# Nanobody mutations against a DUF2087 domain protein

A tyrosine, able both to stack and to hydrogen-bond, sits in a helix near the N terminus of the target, a DUF2087 domain-containing protein from Bacillota. The binder was a 122-residue nanobody. All structures and binding changes described here were computed, and none was measured.

Target sequence: MSTTELYFEIEKFQDSEGRLTLFPAKRRNKIISLFYLATKFEADVIYTEKQINEIIEANHTFQDKWLLRRELINLGLLCRLTDGSEYWLSKEPPLIENLLL

Starting nanobody: QVQLVETGGGLVQAGGSLRLSCAASGNTSGINAMGWYRQAPGKQRELVAAIIGDILRLYADSVQGRFTISRDNAKNAVYLQMNSLTPEDTAVYFCNARGERRGRGSPPDQYWGQGTQVTVSS

Predicted starting complex, target first:
């Protein structure tokens, strides 16, 4: 998948500011949306839960940061300590191509 | 304004390896994605690999498993490790950088390097 193709596919679910306007129902589109959202976090940064929630809130419009955070964790893009005190971007995330096959 | 400088090209035998480097300078604060395209003689420029943000890596089917893209944010640089090279990989390799989308319907700003030649002999 080229970067141009990824750009077009996620654009269907974005507003004019690049925020997700819905969480897609189909698995393929969910994965693309979550990877796009994960590009908003920096590697090698430790986030608090509040900071994670703020970034997710700024990048979607449907007021469900809890769903998106959980989905990022379940897909293996975002990691956390059990007590929720620290979050970080996965150092060994799955390859999107492997998930979309 | 962003300037991209590629290094690391050269002549290598089939089966060999090369590592390309691309450094970005200038007003790089808006760059979200960097990557590599290549153009062989008489052919159109094609995507080889891209990294978007820090986590999303994309590869052309022809190079997957052989090439690895990586990024050093402190240096605003991207690297392409090319292993198991074949003569079909011979091309000029261009670094590319893209900004974030700038509103409705507008494509992001795009920047290109001058290219570096990679030649793979049999």
């Amino acid at each position: 998948m080229s970067t141009t193709e990824l750009y077009f596919e996620i654009e269907k679910f974005q507003d004019s500011e690049g925020r997700l306007t819905l969480f897609p129902a189909k698995r393929r589109n969910k994965i693309i949306s979550l990877f796009y959202l994960a590009t908003k976090f920096e590697a090698d940064v430790i986030y608090t839960e509040k900071q994670i929630n703020e970034i997710i809130e700024a990048n979607h419009t449907f007021q469900d940061k809890w769903l998106l955070r959980r989905e990022l964790i379940n897909l293996g893009l975002l990691c956390r300590l059990t007590d929720g005190s620290e979050y970080w971007l996965s150092k060994e995330p799955p390859l999107i191509e492997n998930l979309l096959l | 304004q962003v300037q991209l400088v590629e290094t690391g090209g050269g002549l290598v035998q089939a089966g060999g390896s090369l590592r390309l480097s691309c450094a970005a300078s200038g007003n790089t604060s808006g760059i979200n994605a960097m990557g590599w395209y290549r153009q062989a003689p008489g052919k159109q420029r094609e995507l080889v690999a891209a990294i978007i943000g820090d986590i999303l890596r994309l590869y052309a089917d022809s190079v997957q498993g052989r090439f690895t893209i990586s990024r050093d944010n402190a240096k605003n640089a991207v690297y392409l490790q090319m292993n198991s090279l074949t003569p079909e990989d011979t091309a000029v390799y261009f670094c590319n950088a893209r900004g974030e989308r700038r509103g409705r319907g507008s494509p992001p700003d795009q920047y290109w390097g001058q290219g570096t030649q990679v030649t793979v002999s049999s």

Residues are numbered sequentially along each chain, not by an antibody scheme. Every mutation was made in the nanobody, and each step was compared with the working design, the best obtained up to then.

## Step 1: L58Y+R104K+P108W

The starting design could not be placed reliably on the target, so L58 in CDR2 and R104 and P108 in CDR3 had no assignable partners. The mutations were predicted to impair binding. Despite the added aromatic rings, the variant also lacked a reliable placement.

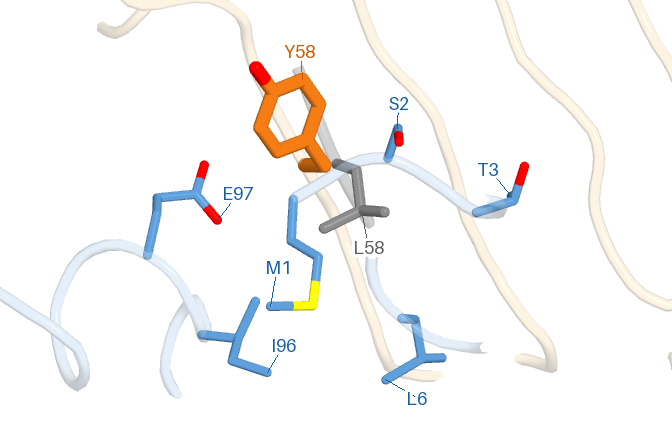
L58Y near target T3, L6 and I96, with the old side chain gray, the new one orange and target residues blue. These views use one predicted model apiece and draw its polar contacts as dashes; a bond that most other predictions lack is treated as absent in the text.

## Step 2: L58S+R104T

The same leucine and arginine, without known contacts, became small hydroxyl-bearing residues. This variant came out behind in the prediction. Its position remained uncertain, so no contacts could explain why.

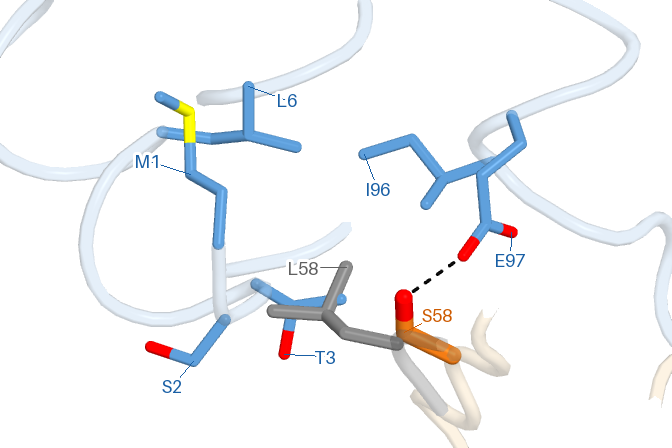
L58S near target T3, L6 and I96.

## Step 3: L56F+Y59H+R101A

Binder L56 and Y59 in CDR2 and R101 in CDR3 likewise had no established partners. Computed binding went down. Again no defined complex emerged, and the starting sequence remained the working design.

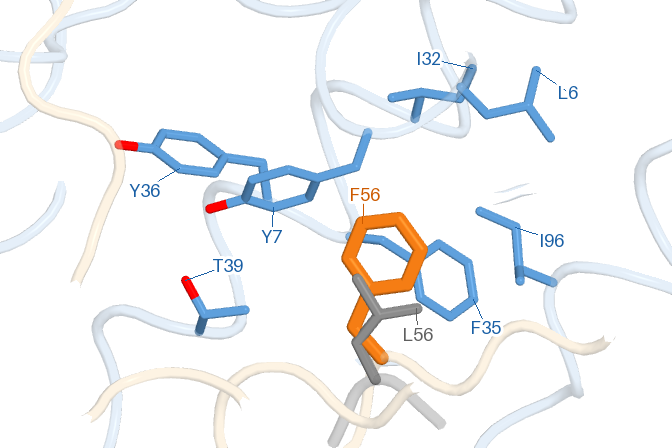
L56F near target L6, F35 and T39.

## Step 4: N32H+G105Y

Neither N32 in CDR1 nor G105 in CDR3 had assignable contacts. The pair was predicted to improve binding greatly and became the working design.

The nanobody now took a defined position. Its H32 hydrogen-bonded to and rested against the helical target residue T39, while Y105 found no consistent partner. A polar ring able to both pack and bond plausibly helped to anchor CDR1, although the two mutations were not separated.

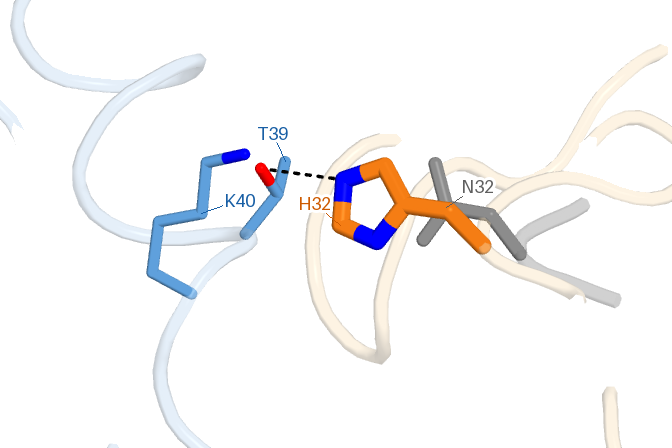
N32H beside target T39 and K40.

## Step 5: L56V+L58Q

In CDR2, L56 had packed against target F35, T39 and I96, and L58 against target T3, T4, L6 and Y7. Computed binding fell sharply, and the defined placement was lost. A shorter valine and a polar glutamine probably covered this largely nonpolar helical surface less well.

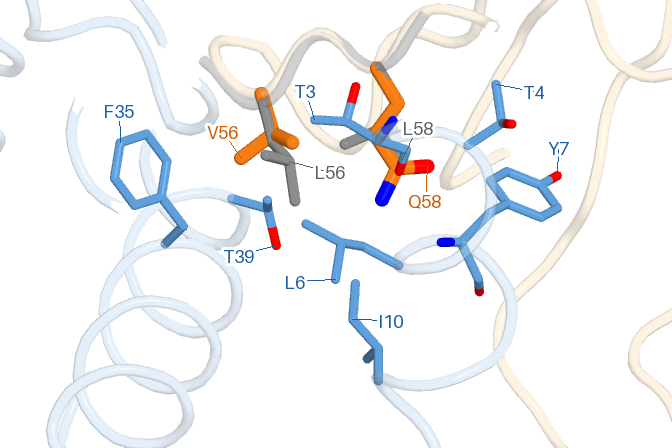
L56V+L58Q laid onto the earlier pose, near target L6, Y7 and F35.

## Step 6: D54H+G103I

Binder D54 had rested on target A43 and hydrogen-bonded to its backbone, while G103 grazed target S16 and E17. Predicted binding was essentially unchanged, and the working design was kept.

The new H54 bonded to target E42 and lay against E42 and A43, and I103 only brushed target S16. Elsewhere, binder R101 lost a salt bridge to target E11, and R104 lost its packing against target S16. Gains and losses may have cancelled.

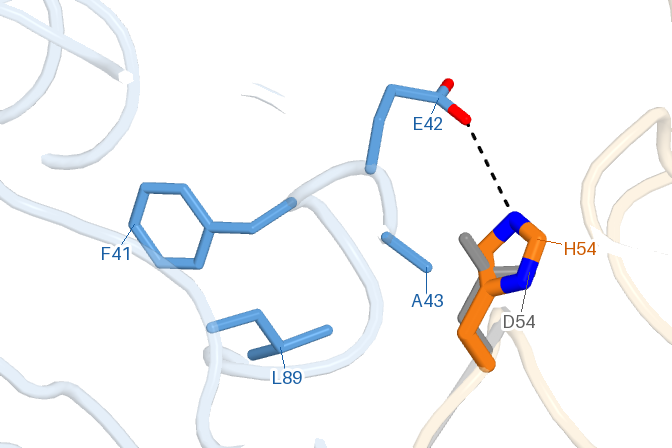
D54H beside target E42 and A43.

## Step 7: D54G+R98N+R102E

Binder D54 had held the target A43 backbone, R98 in CDR3 had lain against target Y7, and R102 had no regular partner. The variant fell behind in the prediction.

The nanobody shifted, leaving G54 and E102 with glancing contacts and N98 with no steady ones. Binder L58 reached target S2, and R104 formed a backbone bond with target S16. These gains apparently did not offset the loss of the hydrogen bonds from binder positions 32 and 54, or of packing by L47 and I52.

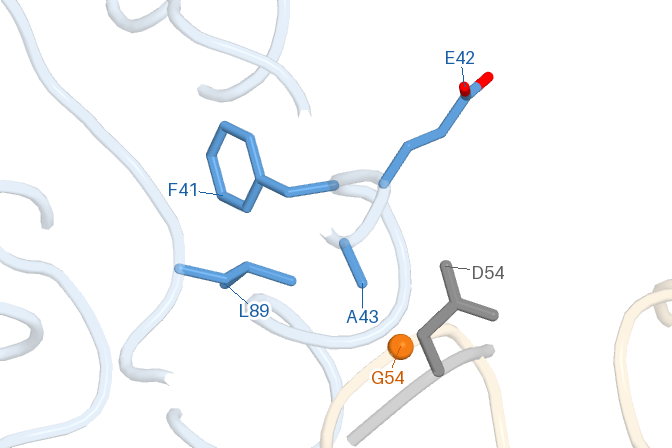
D54G near target F41, A43 and L89.

## Step 8: I52G+R104G

Binder I52 in CDR2 had packed against target Y7 and T39, and R104 against target S16. The double mutation was predicted to impair binding severely. No reliable complex remained, perhaps because the glycines removed packing surface and loosened both loops.

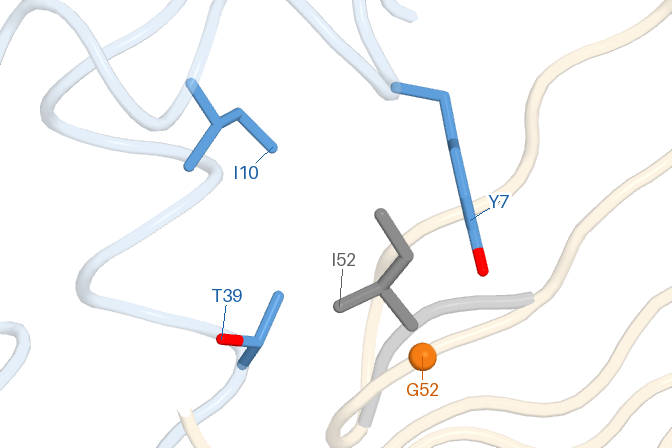
I52G laid onto the earlier pose, near target Y7, I10 and T39.

## Step 9: I55P+L58I+G103S

Binder I55 had nestled among target A38, T39, L77, L89 and P93. L58 had covered the target's N-terminal helix, and G103 had skimmed target S16 and E17. Computed binding dropped steeply, and the placement became uncertain. Proline may have distorted CDR2 and filled the hydrophobic pocket poorly, but its effect was not isolated.

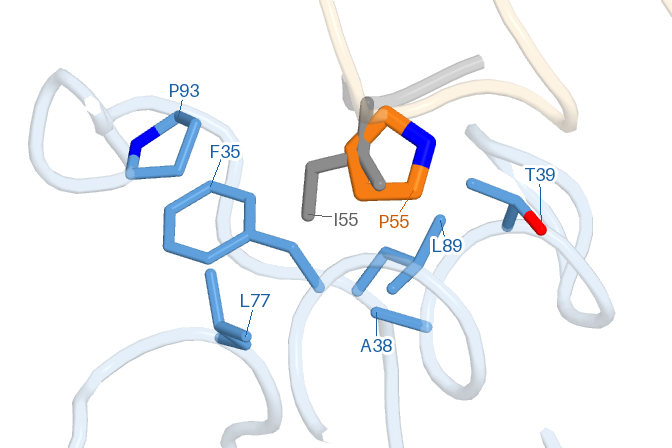
I55P laid onto the earlier pose, among target A38, L77, L89 and P93.

## Step 10: H32L+A33M+E100S

Binder H32 had bonded to target T39, A33 had grazed target Y7, and E100 in CDR3 had formed a salt bridge with target K40. This variant came out far behind in the prediction and had no defined position. Leucine cannot make the histidine's hydrogen bond and serine carries no charge, so two polar anchors were probably lost together.

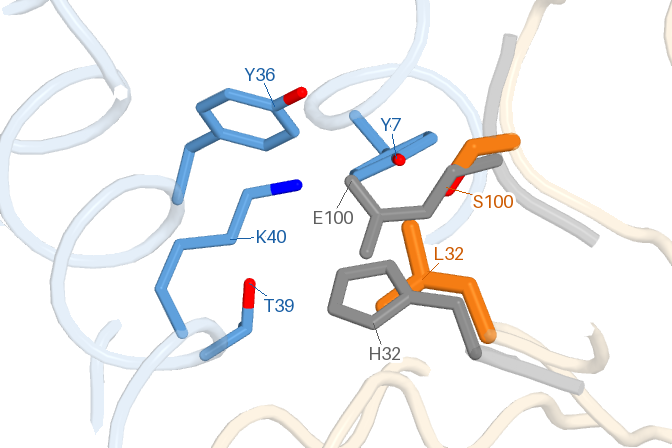
H32L+E100S near target Y7, Y36, T39 and K40.

## Step 11: I52Q+L58F+Y59L

Binder I52 and L58 had both packed against target Y7 and nearby residues, while Y59 had made backbone hydrogen bonds with target T3 and T4. The mutations were predicted to impair binding greatly. The model could no longer place the nanobody, possibly because a polar glutamine and a bulkier ring disrupted the fit of CDR2.

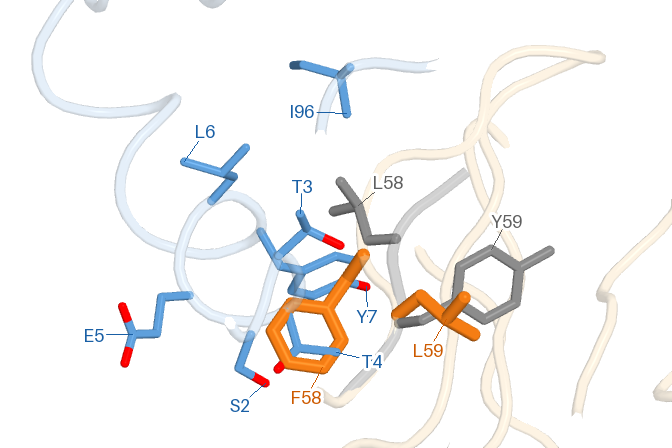
L58F+Y59L laid onto the earlier pose, near target T3, T4 and Y7.

## Step 12: Y59F+R98N

Binder Y59 had bonded through its backbone to target T3 and T4, and R98 had rested on target Y7. Computed binding rose sharply, and both mutations entered the working design.

The nanobody moved. Its F59 packed against target L95 and made a backbone hydrogen bond to target E97, while binder N98 only brushed target T3 and Y7. Binder H32 gave up packing on target T39 but gained packing and a hydrogen bond with Y7, and I52 moved from target Y7 toward T3.

The shorter side chain at position 98 may have made room for this arrangement. R98N had also been part of the setback in step 7, however, so any benefit appeared to depend on the accompanying mutations.

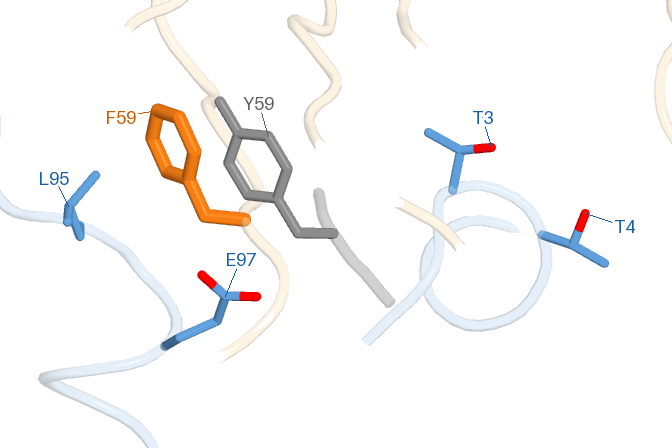
Y59F with target T3, T4, L95 and E97.

## Step 13: H32N+F59Y

Binder H32 had bonded to target Y7 and T39 and packed against Y7 and Y36, while F59 had contacted target L95 and E97. Restoring the original residues put the variant far behind in the prediction.

Binder Y59 kept the phenylalanine's contacts, but N32 retained only the bond to target Y7. Binder I52 also left target L6, although L47 and L56 picked up packing. The missing histidine ring was the likelier cause, though the added hydroxyl could have contributed.

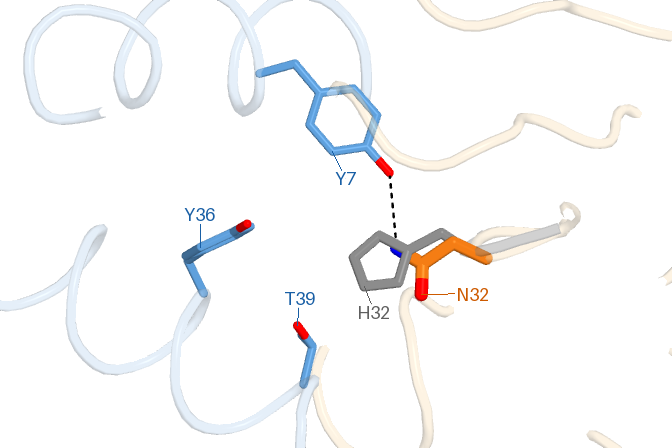
H32N beside target Y7, Y36 and T39.

## Step 14: I52L+R102E+P108A

Binder I52 had packed against target T3, L6 and T39. R102 had no consistent contact, and P108 had grazed target Y7. The variant came out ahead in the prediction, and all three mutations were carried forward.

Binder L52 now lay against target T3, L6 and Y7, while E102 brushed target E17 and G18 and A108 had no steady partner. Binder H32 regained packing on target T39, A33 met target Y7, and framework Y37 bonded to the target T3 backbone, although L58 lost its packing there. Leucine's different branching may have improved the fit, but the credit belonged to the set.

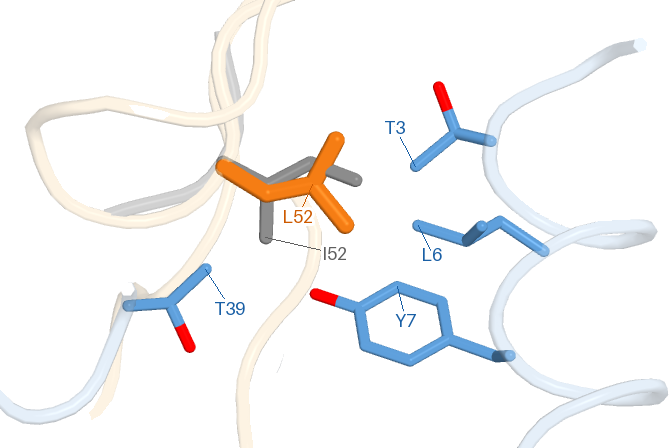
I52L among target T3, L6, Y7 and T39.

## Step 15: D54K+L56Y+R104H

Binder D54 had bonded to the target A43 backbone, and L56 had packed against target L6, F35 and T39. R104 had bonded to the target D15 backbone and lain along S16 and G18. Computed binding went down steeply, leaving no reliable placement. Tyrosine may have crowded the leucine's niche while the other mutations disturbed both loop contacts.

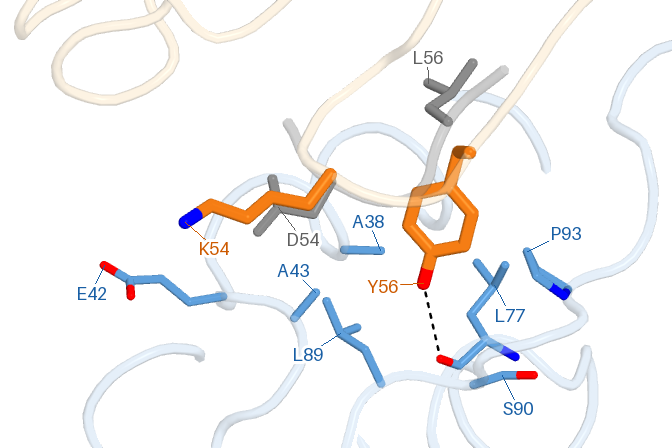
L56Y+D54K near target A38, E42, A43 and L89.

## Step 16: L52I+F59Y+N98R

Binder L52 had contacted target T3, L6 and Y7, F59 had contacted target L95 and E97, and binder N98 had rested on target Y7. These reversions were predicted to impair binding greatly.

The nanobody shifted toward its earlier arrangement, with Y59 back at target T3 and T4 and I52 on target Y7 and T39. Binder R98 bonded to and packed against target Y7, while H32 lost its hold on Y7 and Y36. This suggested that arginine competed with histidine for the tyrosine, at a cost that renewed packing by binder L47, L56 and L58 did not recover.

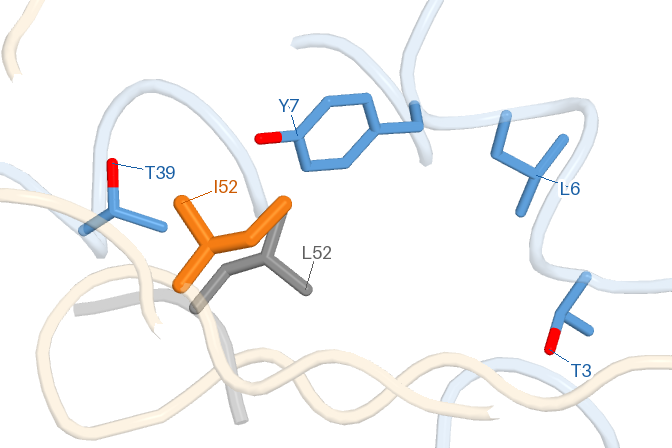
L52I among target T3, L6, Y7 and T39.

## Step 17: R57M+L58Y+Y105L

Binder R57 had made only light contacts around target L95 to E97, and L58 had skimmed the target's N terminus, I96 and E97. Y105 had packed against target Y7. The variant finished far behind in the prediction.

Binder M57 remained peripheral, Y58 packed against target M1 and E97, and L105 still met target Y7. However, binder H32 again lost its contacts with target Y7 and Y36, which probably outweighed the new packing.

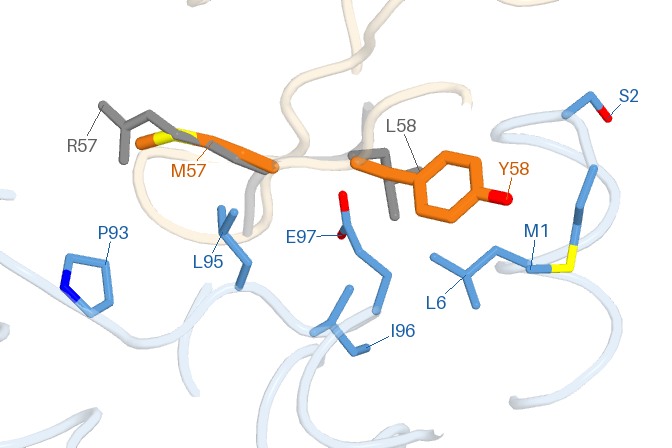
L58Y+R57M near target M1, L95, I96 and E97.

## The resulting design

The best design came from step 14 and carried N32H+I52L+Y59F+R98N+R102E+G105Y+P108A. It had a confidently modelled interface and was predicted to bind far better than the start.

Final nanobody: QVQLVETGGGLVQAGGSLRLSCAASGNTSGIHAMGWYRQAPGKQRELVAAILGDILRLFADSVQGRFTISRDNAKNAVYLQMNSLTPEDTAVYFCNANGEREGRYSPADQYWGQGTQVTVSS

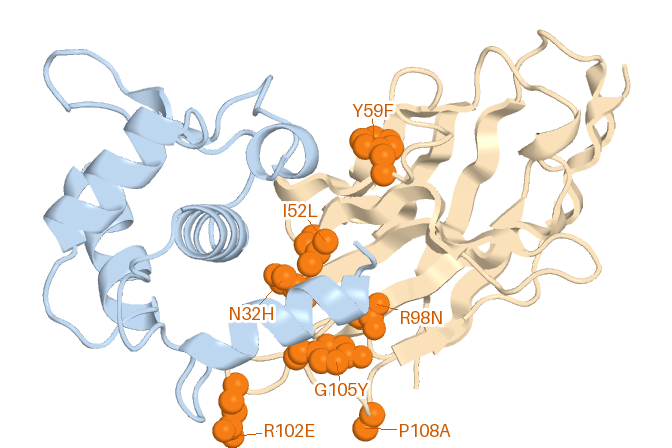
The final complex, with the target pale blue, the binder pale orange and side chains differing from the start as orange spheres.

## What the predictions favor

The predictions favored a binder that surrounded target Y7. Histidine at binder position 32 was central, packing against target Y7, Y36 and T39 and bonding to Y7 and T39. Binder A33, L52, N98 and Y105 completed the enclosure, and framework Y37 bonded to target T3.

CDR2 supplied the hydrophobic surface, with I55 in the pocket lined by target L77, L89 and P93, L56 against target L6 and F35, and F59 on target L95. Polar anchors lay around it: binder D54 at the target A43 backbone, E100 at target K40 and Y36, and R104 at the target D15 backbone. The backbone of binder G103 also bonded to target Y36 and K40, and framework Q64 to target N98.

The predictions disfavored variants that replaced H32, restored arginine at binder position 98, or put glycine or glutamine at 52 or proline at 55. Every variant that replaced L56 or L58 also fell behind. Because mutations were always made in groups, these preferences remain inferences from combinations.